# Side-chain replacements at a nanobody interface with ApaG

The starting design is a nanobody (VHH) of 119 residues that sits across strands and neighbouring loops of its target, protein ApaG from Chromohalobacter salexigens. All structures and binding effects described here are computed predictions, not experimental measurements.

Target sequence: MSELVEHIQVHVEPEYQAGESAPGDQRYVFSYTITVHNRSAHSIQLLARHWKITQSSGKVQEVRGKGVIGQQPLIGPGQQFRYTSRAVLDGPVGVMEGSYTCLDTTEQRAFEVPIAAFRLAGPNQVH

Starting design: EVQLVESGGGVVQPGGSLRLSCAASGSLSSLDAIYWYRQAAGIERELIATIQSNGITDYVDSVKGRFTISRDNSENTMYLQMNSLRAEDTGLYYCAAYDLEDWRVESYWGQGTLVTVSS

Structure prediction before any mutation:
């Protein structure tokens, strides 16, 4: 027996945005494109996000919000939802992780979808 | 607590129209999304339409182009306009909603309104 969450795949494609960054001002902009693929037989609604961003300095930022990009998408069986958002760090390297709060609209039950940690890294100078 | 009450069901001939209402006891604008479900005899209840607080709508293919979901926050009511009705649309129609409080999901259901499409 499988839990519904085992059929929800989250793929993340981070990218440093050099043209929007200003390293001299401690501004490092990253985009991240996320694909949420529902491989279950149920429709799900993505209700909320929770992010934790840890920079190499040890600085931690947490974000909670309803939906993603102003939406709470309904993702049908076998369907996917893809979006791009941004993070701004004051250093060139960080790790981002978190979860989505989702609703199984077939059974009307909430569940959490973990998002495995992924690295945000600029074109770094190592010392 | 939110209570949802459906109305507007009834008997209609094939090809006819009905407008279902879902009145909320609390503020409709506080709910994140509202759904219409239907249940025909002998099958599982199915989601047919949703409308989010920002107005984004979604429909299953079987009703797309025939049904329209809308909301009126000033009247605290959501609607389902059903056109070009067929016998297969017969069933019990429920509205449902969810709320996020302290990042926990609470779901609310109405008791349903019966739609019968027959000559």
């Amino acid at each position: 027996m499988s839990e519904l969450v085992e059929h929800i795949q989250v793929h993340v494609e981070p990218e440093y945005q050099a043209g929007e960054s200003a390293p001299g001002d401690q501004r490092y902009v990253f985009s991240y494109t996320i694909t949420v693929h529902n491989r279950s037989a149920h429709s799900i609604q993505l209700l909320a996000r929770h992010w934790k961003i840890t920079q190499s300095s040890g600085k931690v930022q947490e974000v909670r919000g309803k939906g993603v990009i102003g939406q709470q998408p309904l993702i049908g069986p076998g369907q996917q939802f893809r979006y791009t958002s941004r993070a701004v760090l004051d250093g060139p390297v960080g790790v981002m992780e978190g979860s989505y709060t989702c609703l199984d609209t077939t059974e009307q039950r909430a569940f959490e979808v973990p998002i495995a940690a992924f690295r945000l890294a600029g074109p770094n100078q190592v010392h | 607590e939110v209570q949802l009450v459906e109305s507007g069901g009834g008997v209609v001939q094939p090809g006819g129209s009905l407008r279902l209402s879902c009145a909320a006891s609390g503020s409709l604008s506080s709910l994140d999304a509202i759904y219409w479900y239907r249940q025909a005899a002998g099958i599982e209840r199915e989601l047919i339409a949703t409308i989010q607080s920002n107005g984004i709508t979604d429909y299953v293919d079987s009703v797309k182009g025939r049904f329209t979901i809308s909301r009126d926050n000033s009247e605290n009511t959501m609607y389902l306009q059903m056109n070009s009705l067929r016998a297969e649309d017969t069933g019990l129609y429920y509205c449902a909603a969810y709320d996020l409080e302290d990042w926990r999901v609470e779901s609310y259901w109405g008791q349903g309104t019966l739609v019968t499409v027959s000559s």

Numbering is sequential along each chain rather than by an antibody scheme, and residues belong to the binder unless marked as the target's.

CDR3 covers the strands: Y98, L100 and V105 lie on a nonpolar patch formed by target L47, L103 and A110, while W103 rests against target A48, R64, G65 and K66. In CDR1, D32 forms a salt bridge with target K66, and Y35 hydrogen-bonds to target Q45. CDR2 follows the target loop from G70 to L74, and framework residues Y37, L47 and W109 complete the interface. Each round is compared with the baseline, the best design up to that point.

## 1. Y98F and S107Y

Together, Y98F and S107Y in CDR3 leave predicted binding about the same. F98 still meets target L103 without the hydroxyl. Where serine had no regular partner, Y107 touches target L103 and Q108 and hydrogen-bonds to the backbone of target Q108 and A110. The added contacts bring no net advantage, and neither replacement is kept.

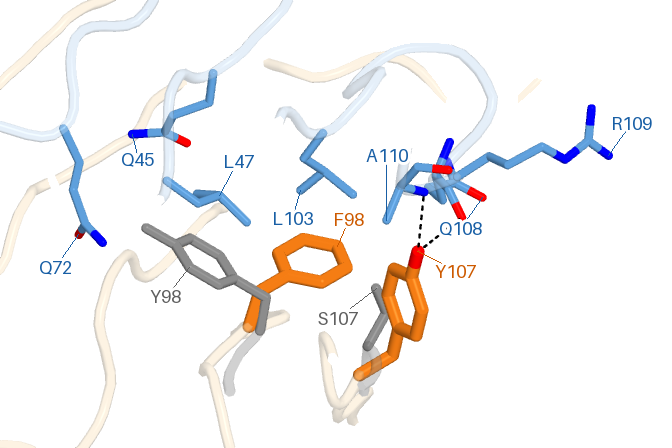
Y98F and S107Y near target L47, L103, Q108 and A110, with old side chains gray, new ones orange and target residues blue. Throughout, dashed lines are the polar contacts of just the one model drawn; the text counts only contacts that most of the models share.

## 2. Y35N

Y35N in CDR1 has an essentially neutral predicted effect. The short asparagine only grazes target Q45 and L103, giving up tyrosine's hydrogen bond and ring packing. A new hydrogen bond from T50 to target Q45 may partly compensate. The baseline is unchanged.

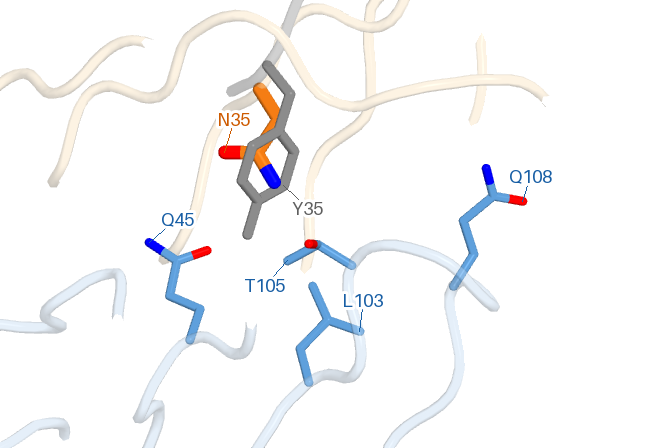
Y35N beside target Q45, L103, T105 and Q108.

## 3. N54L

With N54L in CDR2, the design is predicted to bind far more weakly. Asparagine hydrogen-bonds to the backbone of target G70, which a leucine side chain cannot do, and the variant has no reliable placement on ApaG. This suggests that the loop needs a polar partner here. N54 stays.

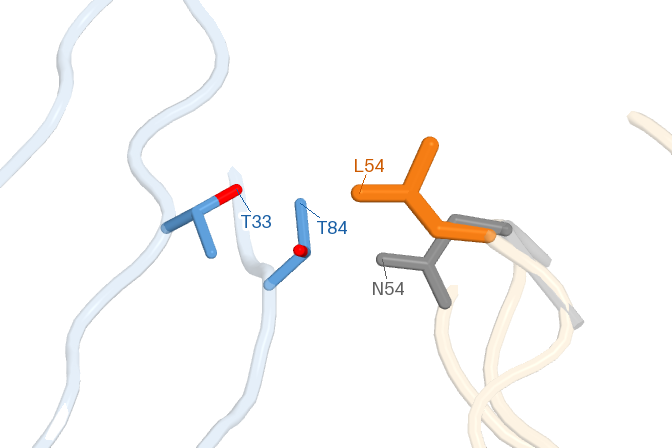
N54L, with the old binder laid onto the new pose, near target T33 and T84.

## 4. Q52Y and I56Q

The predicted effect of Q52Y with I56Q, both in CDR2, is negative. Y52 merely brushes target Q72, whose backbone glutamine had hydrogen-bonded, and Q56 loses isoleucine's contact with target Q71. The bond from N54 to target G70 also disappears. The hold on this loop seems to loosen, though neither replacement can be blamed alone, and both are dropped.

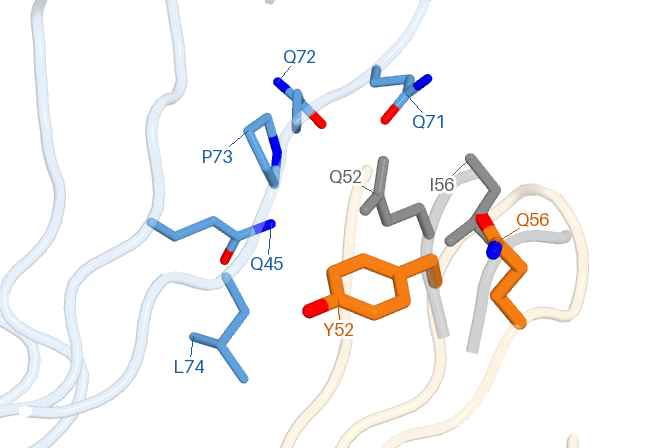
Q52Y and I56Q alongside target Q45 and the target loop from Q71 to L74.

## 5. L100D

L100D in CDR3 has a strongly negative predicted effect. Leucine lies against target L47 and K66, whereas the aspartate variant cannot be positioned with confidence. Despite the nearby lysine, the site probably calls for hydrocarbon, since a carboxylate is costly to strip of water beside a nonpolar patch. L100 is retained.

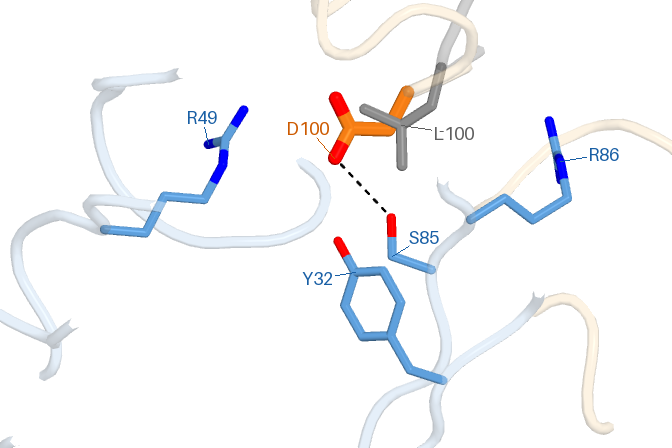
L100D, with the old binder laid onto the new pose, near target Y32, R49, S85 and R86.

## 6. S107M

The design carrying S107M in CDR3 is predicted to bind more weakly. Methionine reaches target L103 and Q108, which serine did not engage. Elsewhere, however, packing is lost between D32 and target K66, Y35 and target T105, and W103 and target A48. Accommodating the longer chain may shift this interface unfavorably, and the baseline stands.

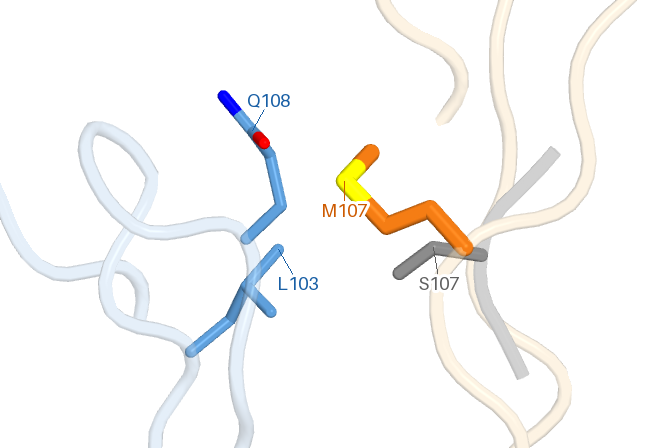
S107M next to target L103 and Q108.

## 7. D58F and W103Y

Predicted binding hardly changes with D58F in CDR2 and W103Y in CDR3. F58 touches target L74, as aspartate did. The smaller Y103 keeps target R64 but lets go of target A48, G65 and K66. Tryptophan's full reach may be dispensable, or the two effects may cancel. Neither replacement is adopted.

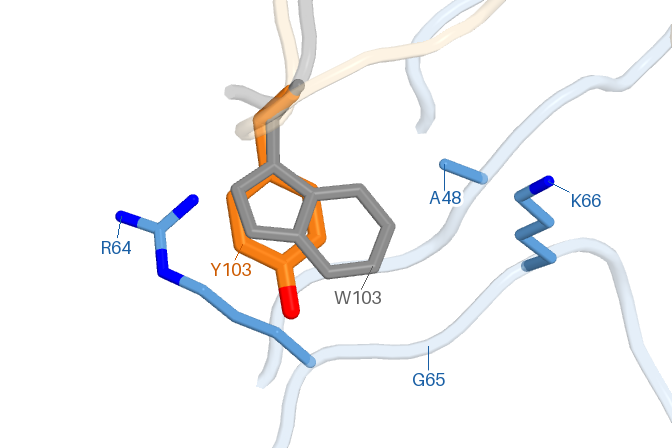
W103Y against target A48, R64, G65 and K66.

## 8. Y98W

Y98W in CDR3 gives a design predicted to bind much more weakly. Tyrosine sits on target L103, but with tryptophan the binder's placement becomes uncertain. The double ring may be too bulky for this position, although no dependable contacts are available to confirm it. The starting design remains the baseline.

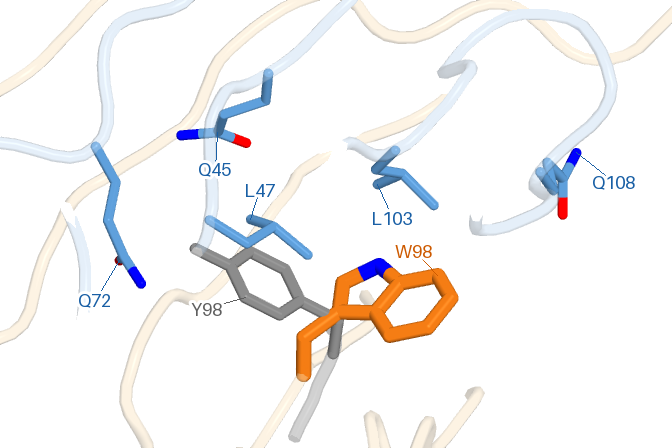
Y98W among target Q45, L47, Q72, L103 and Q108.

## 9. V105Q

For V105Q in CDR3, the predicted effect is large and negative. Valine covers target L47 and A110, and the glutamine variant yields no trustworthy arrangement of the complex. A likely reason is that these nonpolar side chains offer an amide no hydrogen bonds in exchange for lost water. V105 stays.

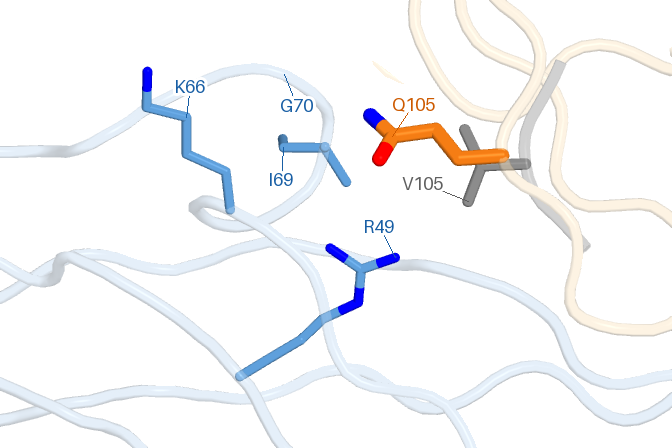
V105Q, with the old binder laid onto the new pose, near target R49, K66, I69 and G70.

## 10. I56G and L100I

Combining I56G in CDR2 with L100I in CDR3 weakens predicted binding. Glycine removes the side chain that touched target Q71. I100 keeps target K66 but exchanges target L47 for target T101, and V105 also leaves target L47. Either the emptied position or the altered branching could be responsible, and both replacements are discarded.

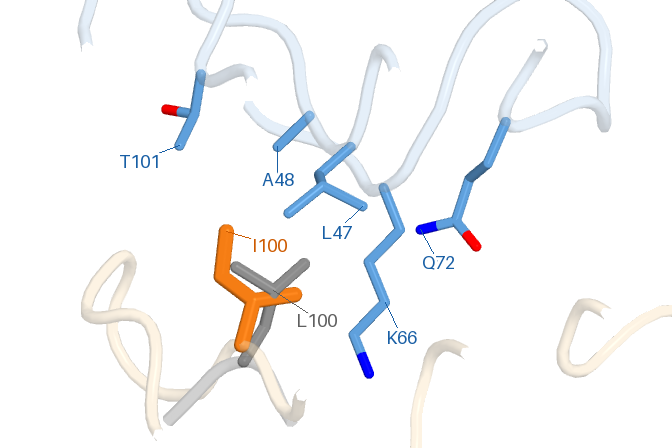
L100I near target L47, K66 and T101.

## 11. A33I and Y98L

With A33I in CDR1 and Y98L in CDR3, the design is predicted to bind more tightly. Alanine scarcely reached target Q45, while I33 fits against target Q45 and Q72. L98 keeps target L103 and adds target L47. Both aliphatic side chains plausibly improve the fit, but their contributions cannot be separated. The pair enters the baseline.

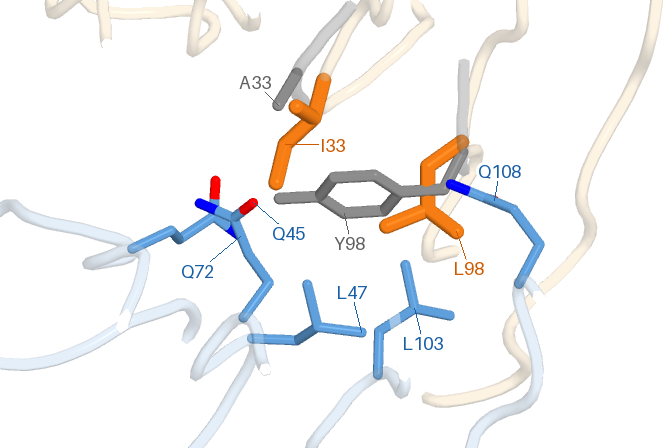
A33I and Y98L with target Q45, L47, Q72 and L103.

## 12. Y35Q

Y35Q in CDR1 has a negative predicted effect. Glutamine preserves the hydrogen bond to target Q45 but not the ring's contacts with target L103 and Q108. Nearby Y37 also loses its hydrogen bonds to target T105 and Q108. The bond to target Q45 appears insufficient by itself in this design, and Y35 is kept.

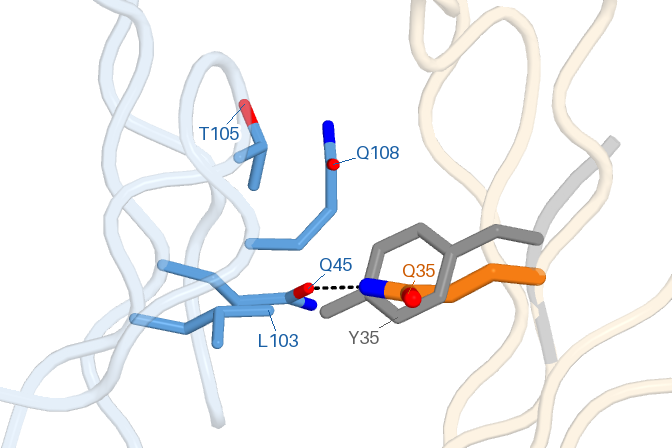
Y35Q beside target Q45, L103, T105 and Q108.

## 13. W103F

Tighter binding is predicted for W103F in CDR3. Phenylalanine holds on to target A48, R64 and G65 while releasing target K66, and Y35 regains its packing against target Q45. A compact ring may settle more easily on this stretch of strand, though the contacts only partly explain the gain. F103 joins the baseline.

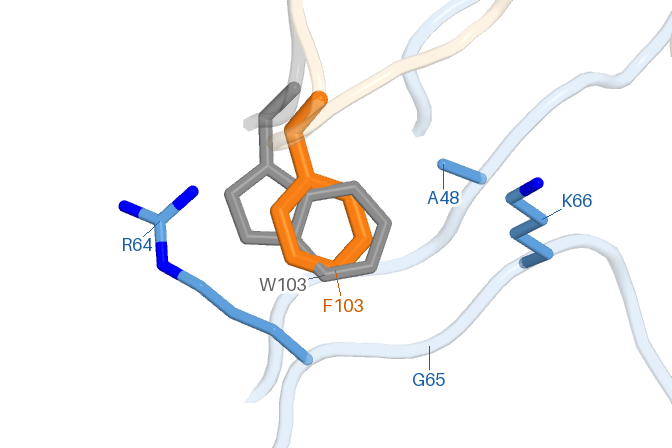
W103F against target A48, R64, G65 and K66.

## 14. D32S and V105Y

D32S in CDR1 and V105Y in CDR3 make little joint difference to predicted binding. Serine loses the salt bridge to target K66, although L31 and F103 now touch that lysine. Y105 stays on target L47 and trades target A110 for target T101. Its ring may supply nonpolar surface that glutamine could not. The pair is not carried forward.

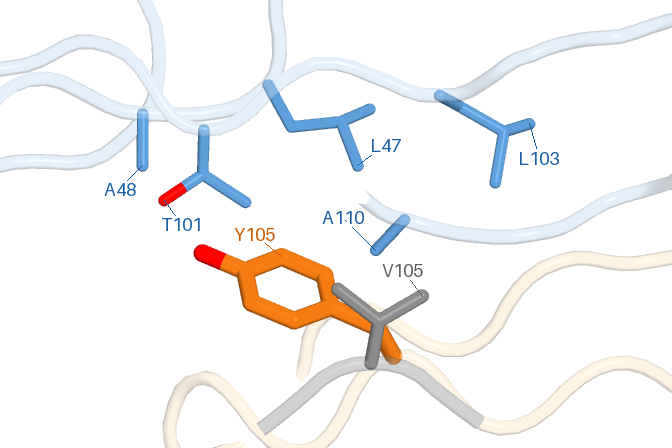
V105Y near target L47, T101, L103 and A110.

## 15. I56D and F103E

The predicted effect of I56D in CDR2 with F103E in CDR3 is roughly neutral. D56 no longer meets target Q71, and N54 loses its bond to target G70. E103 gives up target A48 and G65 but forms a salt bridge with target R64, which may offset these losses. The baseline stays as it is.

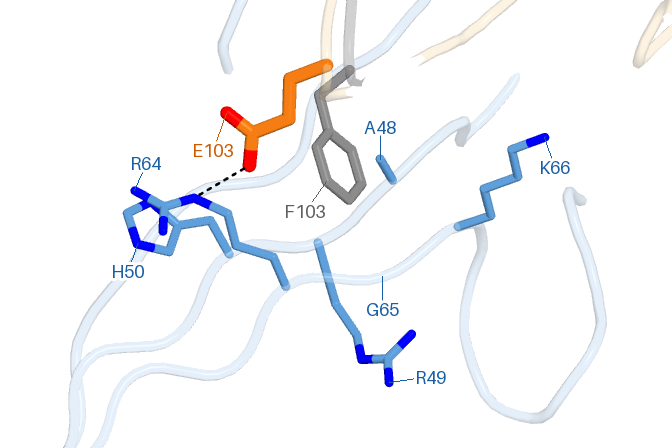
F103E facing target A48, R64, G65 and K66.

## 16. Q52N

After Q52N in CDR2, the design is predicted to bind more weakly. Glutamine lies against target Q72 and bonds to its backbone. Asparagine still hydrogen-bonds to that residue but loses the packing and the backbone bond, while L100 parts from target K66. Reach seems to matter as well as the amide group, and Q52 remains.

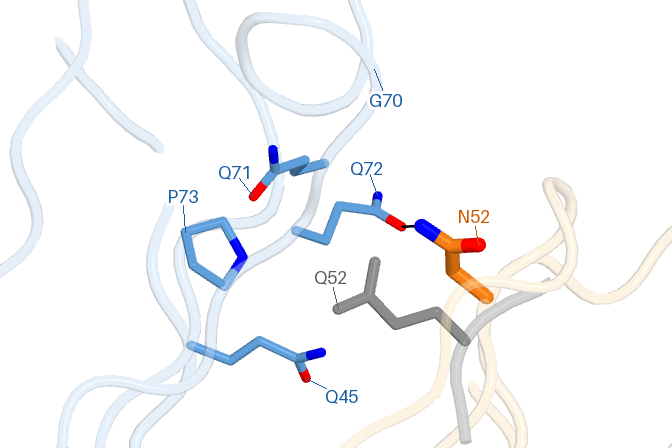
Q52N with target Q45 and the target loop from G70 to P73.

## 17. S107M

S107M in CDR3, now made on a baseline carrying I33, L98 and F103, has a positive predicted effect. Here serine hydrogen-bonds to target Q108. Methionine exchanges that bond for nonpolar contact with target L103, and Y37 also loses its bond to target Q108. The packing losses seen in round 6 do not accompany it this time, perhaps because the smaller L98 leaves more room around target L103. M107 is adopted.

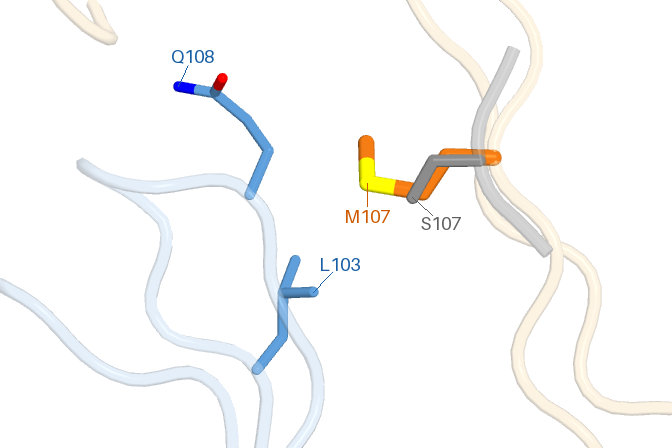
S107M next to target L103 and Q108.

## 18. D32E and D58I

With D32E in CDR1 and D58I in CDR2, predicted binding stays about level. Glutamate preserves the salt bridge to target K66 and the hydrogen bond to target Q72, and I58 takes over the contact with target L74. Each new side chain appears to do much the same job as the old one, and neither is kept.

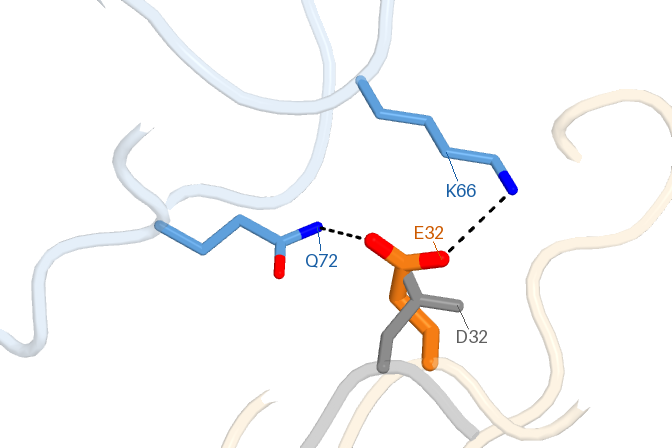
D32E with target K66 and Q72.

## 19. Y35S

Weaker binding is predicted for Y35S in CDR1. Serine loses tyrosine's hydrogen bond to target Q45 and its packing against target Q45 and L103, and Y37 loses its bond to the backbone of target T105. Since asparagine was tolerated in the starting design, the ring's value probably depends on its surroundings. Y35 is retained.

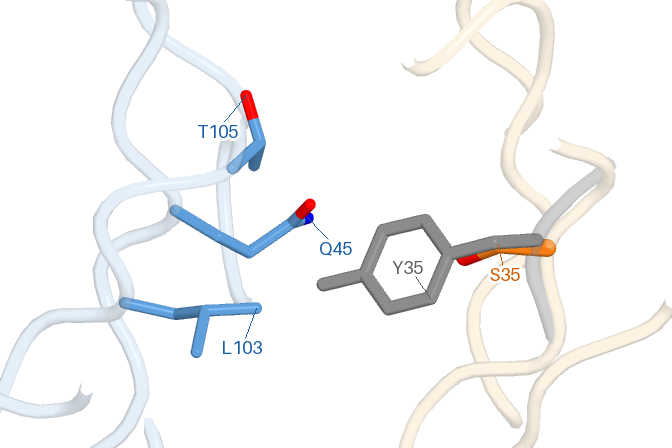
Y35S beside target Q45, L103 and T105.

## The final design and what ApaG favors

The best design is that of round 17, carrying A33I, Y98L, W103F and S107M. It is predicted to bind far more tightly than the start, and its interface is modelled with confidence.

Final design: EVQLVESGGGVVQPGGSLRLSCAASGSLSSLDIIYWYRQAAGIERELIATIQSNGITDYVDSVKGRFTISRDNSENTMYLQMNSLRAEDTGLYYCAALDLEDFRVEMYWGQGTLVTVSS

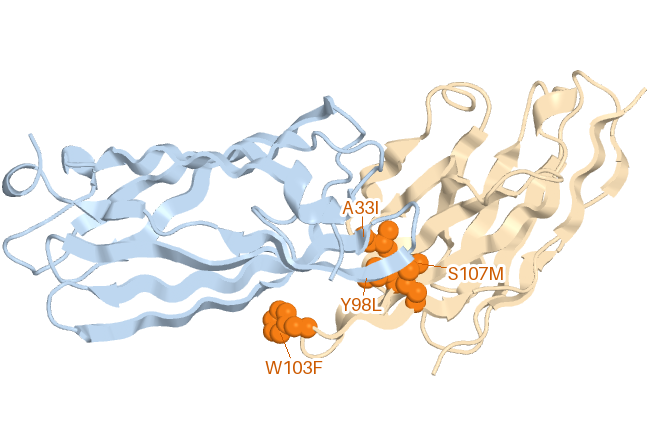
The whole final complex, with the target pale blue, the binder pale orange and side chains that differ from the start as orange spheres.

The predictions favor nonpolar side chains of moderate size over target L47, L103 and A110, supplied by L98, L100, V105 and M107. Methionine helps only after the other adopted replacements are present. The benefit of L98 is seen only together with I33, which sits against target Q45 and Q72. At position 103, phenylalanine is preferred to tryptophan against target A48, R64 and G65.

Along the target loop, the predictions favor amides that reach the backbone: Q52 for target Q72 and N54 for target G70. In the later designs, tyrosine at 35 is preferred to glutamine or serine beside target Q45 and L103. Positions 32 and 58 appear more permissive, but like position 56 they are changed only in pairs, so their individual roles remain uncertain.

The predictions argue most strongly against aspartate at 100 or glutamine at 105 over the nonpolar patch, bulky tryptophan at 98, and leucine in place of the hydrogen-bonding asparagine at 54.